Target, the YopX protein domain-containing protein of Helcococcus kunzii: MKKGKEIKEIALMIGTQGDGFTDNIVKFDGEKVFRTSDNFMQHMYDEGELKLDKKKFLKEFNKINVEEWDDSYVVFNRIYGYSWELNVFYENGDKLIKKGSNDYPENMSDLLHLLEVEFVVDRLDQNQED

Starting design, an 88-residue minibinder: PSVYELVERALRGDEEALRELERILRARGAGDSRALEEVIRIAYELLERALRAYEASGGRSPPAEAAADALWEVLIELYGERMRRRSQ

Predicted starting complex, target first:
């Protein structure tokens, strides 16, 4: 862990052909953690403070260890497939990009839960029970 | 021809119209942030048209499926670019 590479923003774009993309953006203000969620196609916008403070949020985020994910996860085209892109922006101007279509790392659900991405998570859980 | 005329031709099986539509949307997406956001909105509208045509066929229209897939790929590219520009 290096102190000079502090996370400024975490952005997860995730969506399906049927529902479009939701932009989930997490920013910090002091020790508070704020999230916006915006889906242009569904005319949905939500904004709020997450339950975790910054220290706890980053502790959980670091456990996910997204730096060790492959850069890309792809299973070829399916009608009504899904796609996602994760961008981590650092205060020093660096960024980390991970993305996928119809495939994802085993611990993607941990990220979705941490970011409180309720719309997509509910669908994934329901589809798995079928 | 407008992007709306091109998608209608693509939905009828005109593959050259679909390729031209993709080219136009990608070219518009290379513009400034306002142009990028505008073309994302247009591409969503066109995707909705393609998906409706696909559903109306009972999932049995190869041209509608091809159009929806191509438009989705364009949207993935445009949204990725929008997200990457956020830090610049």
């Amino acid at each position: 862990m290096k102190k000079g590479k502090e996370i400024k923003e975490i952005a997860l774009m995730i969506g399906t052909q049927g529902d479009g993309f939701t932009d989930n953006i997490v920013k910090f203000d002091g020790e508070k953690v704020f999230r916006t969620s915006d889906n242009f196609m569904q005319h949905m916008y939500d904004e709020g403070e997450l339950k975790l403070d910054k220290k706890k949020f980053l502790k959980e985020f670091n456990k996910i260890n997204v730096e060790e994910w492959d850069d890309s996860y792809v299973v070829f085209n399916r009608i009504y497939g899904y796609s996602w892109e994760l961008n981590v922006f650092y205060e020093n101007g660096d960024k980390l990009i991970k993305k996928g279509s119809n495939d994802y790392p085993e611990n993607m659900s941990d990220l979705l839960h941490l970011l409180e991405v309720e719309f997509v998570v509910d669908r994934l859980d329901q589809n798995q029970e079928d | 021809p407008s992007v709306y005329e091109l998608v209608e031709r693509a939905l009828r099986g005109d593959e050259e119209a679909l390729r031209e539509l993709e080219r136009i949307l990608r070219a518009r997406g290379a513009g400034d942030s306002r142009a990028l956001e505008e073309v994302i909105r247009i591409a969503y509208e066109l995707l909705e048209r393609a998906l409706r045509a696909y559903e109306a066929s009972g999932g049995r229209s190869p041209p509608a499926e091809a159009a929806a897939d191509a438009l989705w790929e364009v949207l993935i590219e445009l949204y990725g670019e929008r997200m990457r520009r956020r830090s610049q």

The site was a face of the target's β-strands, including M13, F21, S83 and F89, bordered by loops carrying Q17, F40, M41, I79 and Y80. The binder's third helix lay mainly against the loops and its fourth along the strands. All structures and outcomes here were computed rather than measured, so every statement about binding is a prediction from a modeled interface.

## Step 1: positions 24 and 69

The binder received two edits, I to R at position 24 and D to N at position 69. I24, in helix 2, had no lasting contact with the target, and D69, in helix 4, only grazed its Q17.

The pair was predicted to bind better and was carried forward. R24 also stayed off the target, while N69 formed a hydrogen bond to Q17. An amide can both donate and accept such bonds, which may suit a glutamine partner, but neither edit was tested alone.

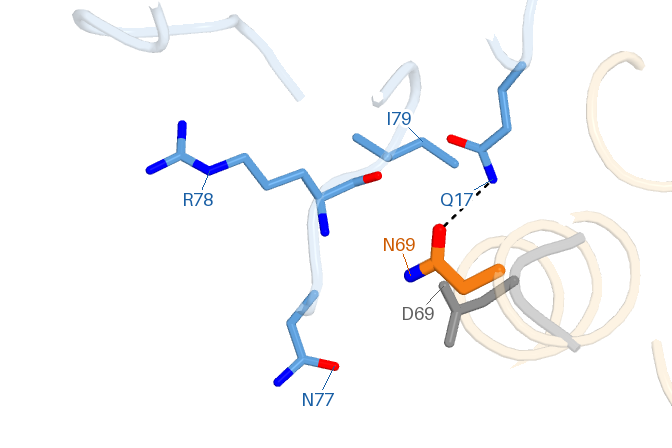
D to N at position 69 near target Q17, N77, R78 and I79, with the old side chain gray, the new one orange and target residues blue. The close-ups each come from a single predicted structure, whose polar contacts are dashed; a bond that most other predictions lack is treated as absent in the text.

## Step 2: position 48

The edit was E to D at position 48, in helix 3, where the glutamate had rested against the target's M41.

Predicted affinity increased, and the edit was kept. The shorter aspartate made no stable target contact, and far away the binder's S87 gained a hydrogen bond to target K95. Withdrawing a charge from beside a nonpolar methionine may have helped, though the contacts offered no clear explanation.

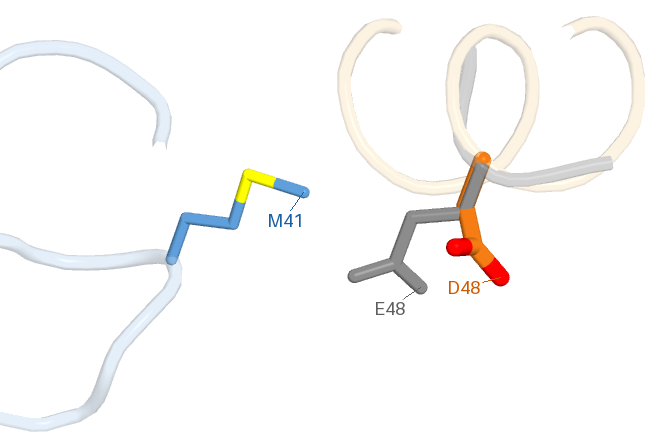
E to D at position 48, with target M41.

## Step 3: position 76

Next came I to F at position 76, in helix 4. The isoleucine had touched F21 and S83 on the target's strands.

This was computed to be favorable and joined the best design so far. The ring retained those partners and also reached target M13, W84 and K99, while the binder's W72 gained a hydrogen bond to S83. A broad aromatic side chain probably covered this patch more fully than isoleucine could.

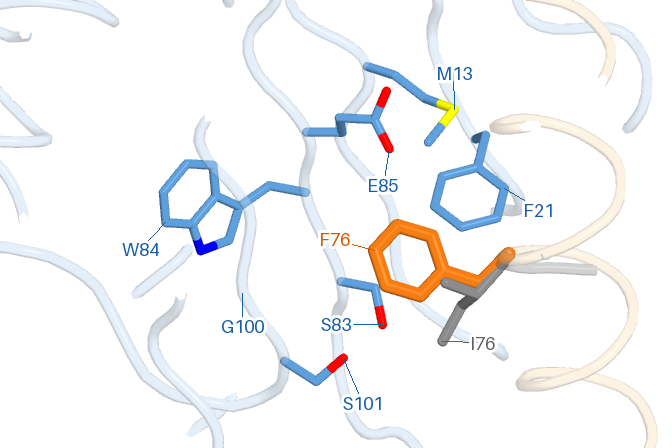
I to F at position 76, among target M13, F21, S83 and W84.

## Step 4: positions 41, 83 and 86

This step combined R to W at position 41, M to L at position 83 and R to Y at position 86. R41 had leaned on target F40, and M83 on target A11, N87 and F89. R86 had formed a salt bridge with target E9, close to the like charge of K27.

The variant ranked far lower and was dropped. W41 still met F40 and Y86 hydrogen-bonded to K27, but the E9 bridge was gone and L83 touched only A11. Either loss could have contributed.

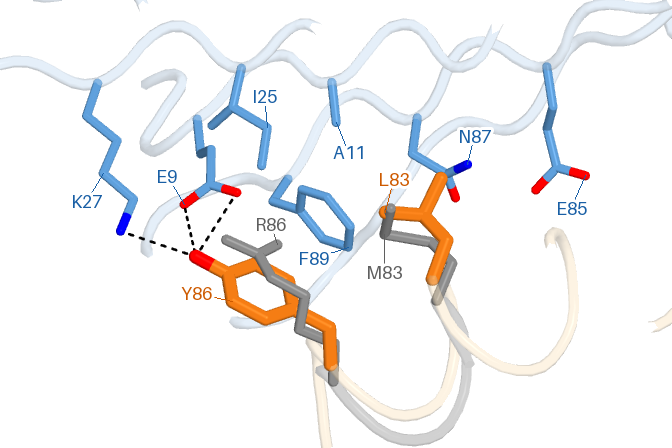
M to L at position 83 and R to Y at position 86, near target E9, A11, K27 and F89.

## Step 5: positions 44, 54 and 69

The edits were Y to W at position 44, Y to W at position 54 and N to H at position 69. Y44 had nestled against target G20, F40 and M41, hydrogen-bonding to the backbone of F21. Y54 had lain against target I79 and Y80, and N69 had bonded to Q17 while touching N77 and R78.

Together they were predicted to be very harmful. The binder could not be placed reliably, so no new contacts could be read. The bulkier rings may not have fitted, but no single edit could be blamed.

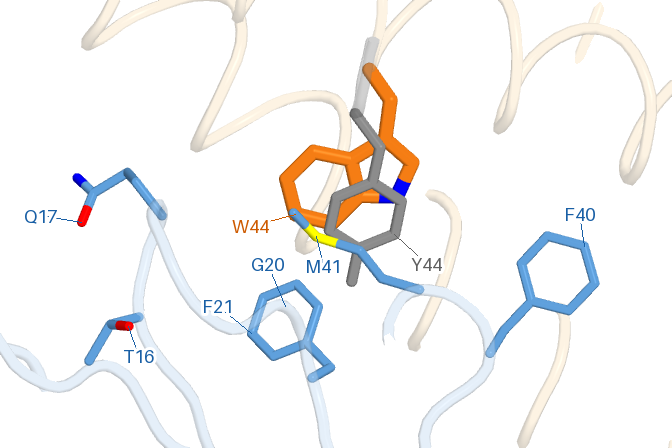
Y to W at position 44, with target G20, F21, F40 and M41.

## Step 6: position 54

A single edit, Y to E at position 54, replaced the helix 3 ring that lay against the target's I79 and Y80.

Predicted affinity decreased sharply. E54 found no lasting partner, and the binder's L47 and L51 lost contact with target Q17, L51 with Y80 as well. A charged carboxylate was probably a poor substitute for a ring against these largely nonpolar side chains.

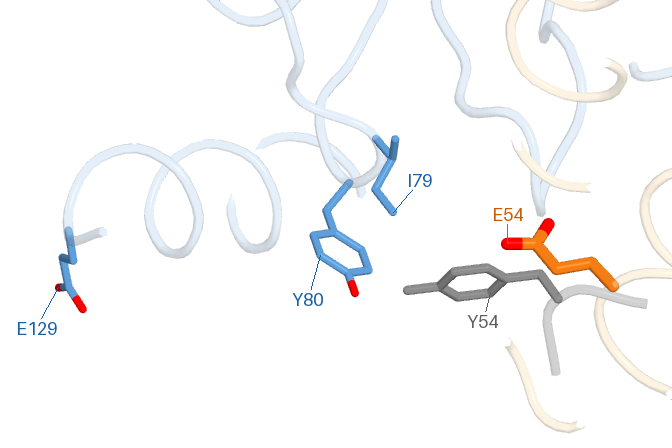
Y to E at position 54, beside target I79 and Y80.

## Step 7: positions 55 and 86

Here E to Q at position 55 accompanied R to K at position 86. E55 had touched and hydrogen-bonded to target Y80, and R86 had paired with target E9.

The design was predicted to bind worse. Q55 preserved the hydrogen bond but not the packing, and K86 merely brushed target I25. Lysine kept the charge without keeping the salt bridge, perhaps for want of arginine's reach, although the two edits' effects could not be separated.

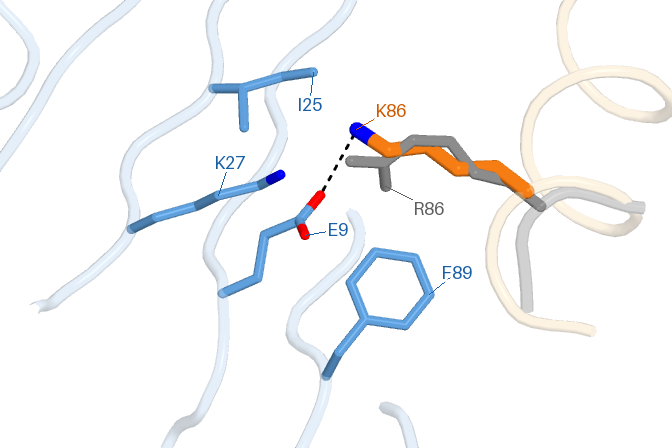
R to K at position 86, near target E9, I25 and K27.

## Step 8: position 44

The edit was Y to T at position 44. The tyrosine had contacted target G20, F40 and M41 and bonded to the F21 backbone.

The change was computed to be strongly unfavorable. Threonine only skimmed M41, and the binder's R41 came away from F40. Although threonine also has a hydroxyl, it was probably too short to fill the space or reach the backbone.

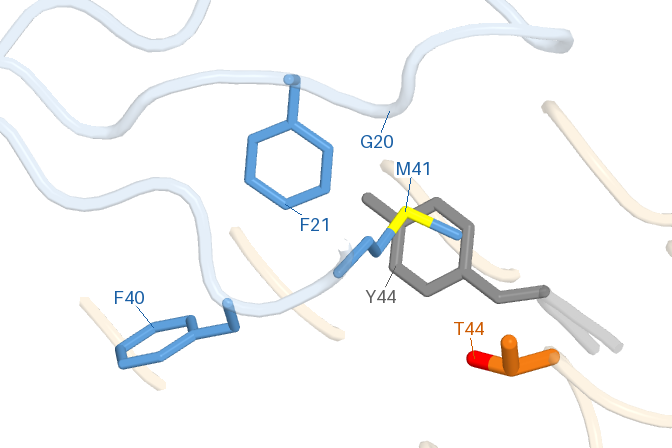
Y to T at position 44, with target G20, F21, F40 and M41.

## Step 9: positions 44, 54 and 76

Three edits came together: Y to A at position 44, Y to I at position 54 and F to K at position 76. The old rings had met the target around M41, I79 and F21, respectively.

This design ranked far lower, and its position on the target was uncertain. Removing aromatic packing from both helices at once was a plausible cause.

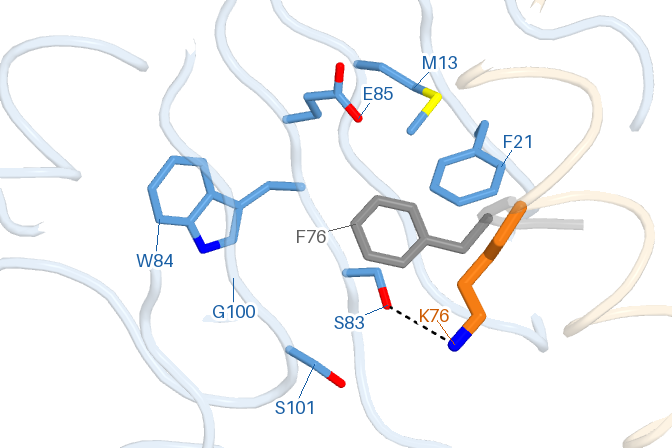
F to K at position 76, among target M13, F21, S83 and W84.

## Step 10: position 55

E to K at position 55 reversed the charge of the side chain that touched and hydrogen-bonded to target Y80.

The edit was predicted to be harmless, though no improvement, and was not kept. K55 made only glancing contact with Y80, so the hydrogen bond seemed dispensable. That pointed tentatively to position 86 as the source of the decline in step 7.

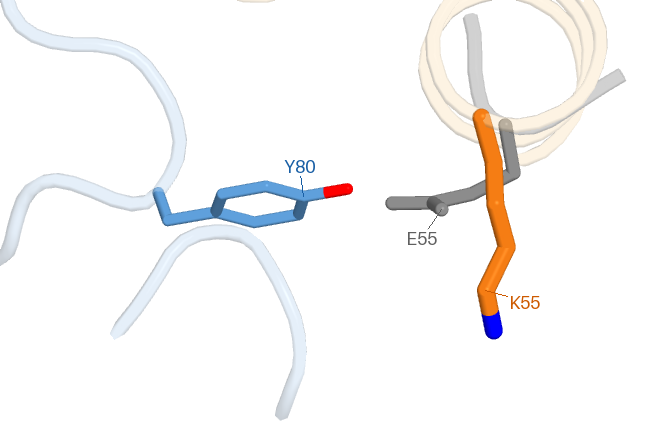
E to K at position 55, beside target Y80.

## Step 11: positions 68, 76 and 79

Helix 4 received A to D at position 68, F to Q at position 76 and Y to F at position 79. A68 had lightly touched target Q17 and I79. F76 had covered the patch around target F21, and Y79 had contacted M13, F21 and D23.

The combination was predicted to bind far worse, with no dependable arrangement of the complex. A polar residue at 76 or a new charge at 68 may have been costly, but neither was isolated.

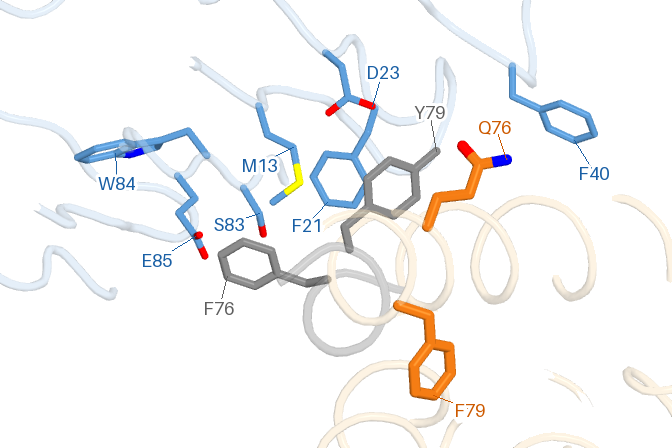
F to Q at position 76 and Y to F at position 79, with the variant laid onto the earlier design's pose near target M13, F21 and D23.

## Step 12: position 76

The sole edit was F to V at position 76, whose ring had spanned target M13, F21, S83, W84 and K99.

Predicted affinity decreased greatly. Valine reached only F21 and S83, as the original isoleucine had, and the binder's Y54 lost target Y80. Being nonpolar was apparently not enough here; size and shape seemed to matter too.

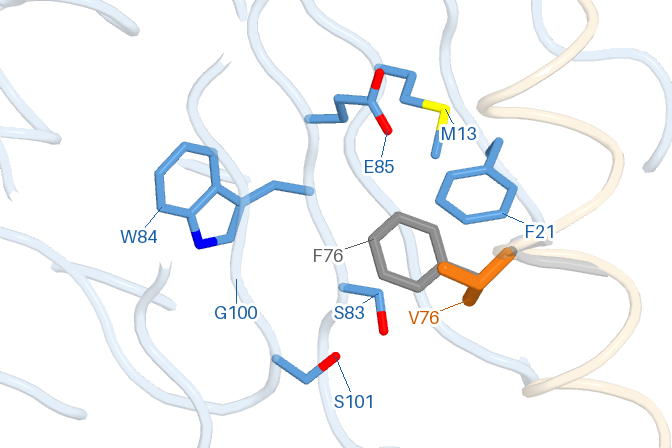
F to V at position 76, among target M13, F21, S83 and W84.

## Step 13: positions 75 and 76

L to N at position 75 was paired with F to L at position 76. L75 had just grazed target F21, which F76 contacted along with the neighboring strands.

The pair was computed to be highly unfavorable, and no trustworthy binding geometry emerged. Leucine may have been unable to replace the flat ring, or asparagine, a poor helix former, may have unsettled helix 4.

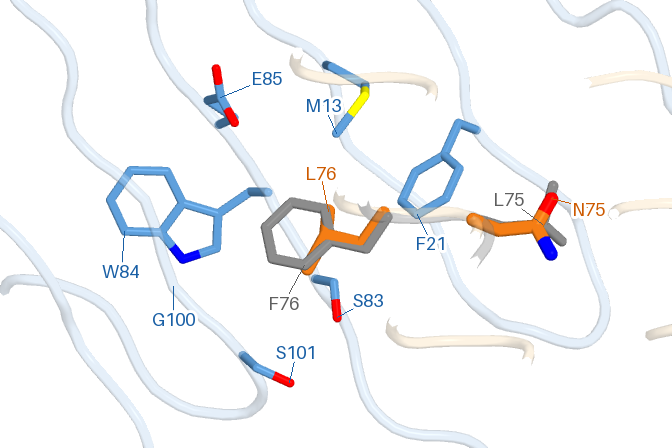
F to L at position 76 and L to N at position 75, near target M13, F21 and S83.

## Step 14: positions 47 and 76

This step joined L to K at position 47 with F to V at position 76. L47, in helix 3, had rested on target Q17, and F76 on the strands around F21.

The result ranked far lower. K47 kept touching Q17 and added a hydrogen bond to its backbone, but V76 again reached only F21 and S83, and the binder's Y44 lost its backbone bond. Valine alone had sufficed for a large decline, and lysine did not rescue it.

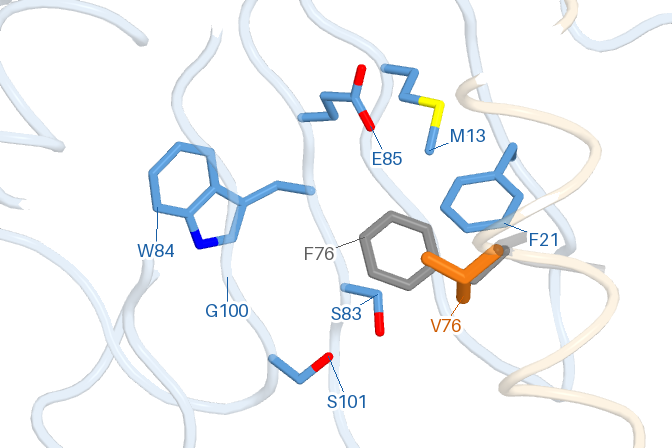
F to V at position 76, with target M13, F21, S83 and W84.

## Step 15: position 86

The edit was R to P at position 86, near the end of helix 4, where the arginine had paired with target E9.

It was predicted to be very harmful. Proline touched target F89, but the binder's M83 and S87 both lost that residue, and the E9 bridge disappeared. Lacking a backbone NH, proline may have distorted the end of the helix.

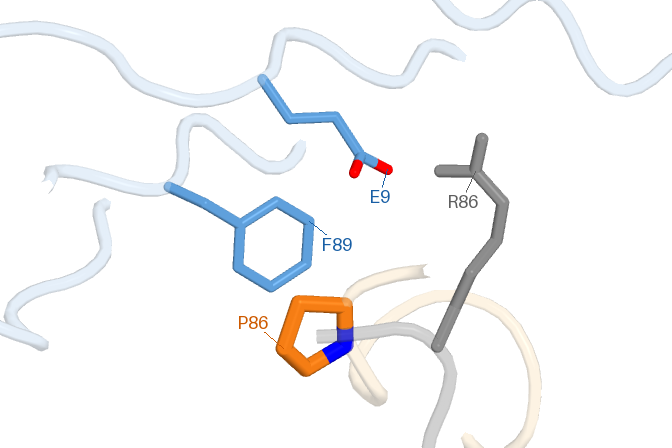
R to P at position 86 near target E9 and F89, with the old binder laid onto the new pose.

## Step 16: positions 79, 83 and 87

The edits were Y to Q at position 79, M to I at position 83 and S to A at position 87. Y79 had touched target M13, F21 and D23; M83 had touched A11, N87 and F89; and S87 had touched F89.

Predicted affinity increased, and all three were kept. Q79 retained M13 and F21, I83 met M13, D23 and F89, and A87 stayed on F89. The binder's R84 gained a salt bridge to target E85 and a hydrogen bond to N87, while R86 lost its bridge to E9, which was therefore not essential. The helix end may have seated better, though no edit could be credited individually.

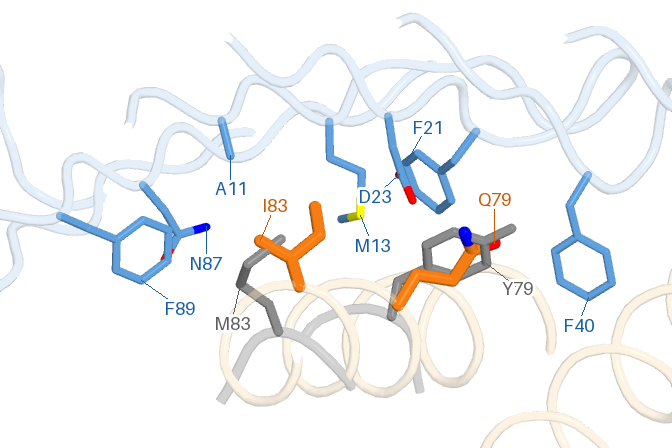
M to I at position 83 and Y to Q at position 79, near target M13, F21, D23 and F89.

## What the target wants

The best design overall carried the edits of steps 1, 2, 3 and 16, ranked far higher than the start and had a confidently modeled interface.

Its sequence: PSVYELVERALRGDEEALRELERRLRARGAGDSRALEEVIRIAYELLDRALRAYEASGGRSPPAEAAANALWEVLFELQGERIRRRAQ

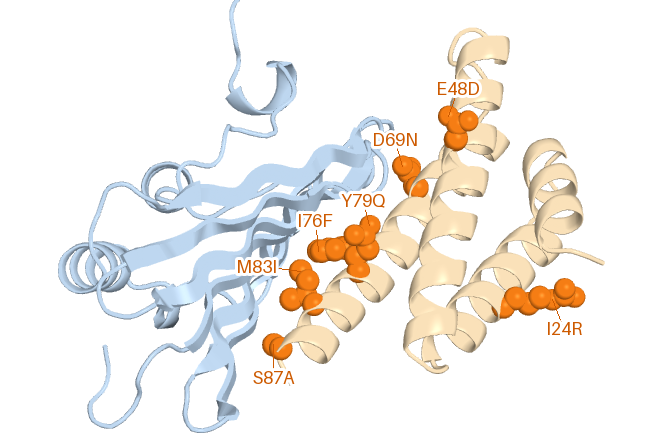
The whole final complex, with the target pale blue, the binder pale orange and side chains that differ from the start as orange spheres.

The predictions favored three aromatic anchors on the binder: tyrosine at 44, reaching target M41 and the F21 backbone; tyrosine at 54, against target I79 and Y80; and phenylalanine at 76, across target M13, F21, S83 and W84. The binder's W72 also made broad contact but was never varied.

Around these, they favored aspartate over glutamate at 48 and, within combined edits, amides at 69 and 79 and nonpolar isoleucine and alanine at 83 and 87. Arginines at 82 and 84 paired with target D23 and E85, though neither was tested, and position 55 tolerated either charge.

The edits to avoid, by these predictions, were a small residue at 44 or 76, an acid at 54 and proline at 86. Every variant that replaced one of the three anchors ranked far lower, even when it gained contacts elsewhere.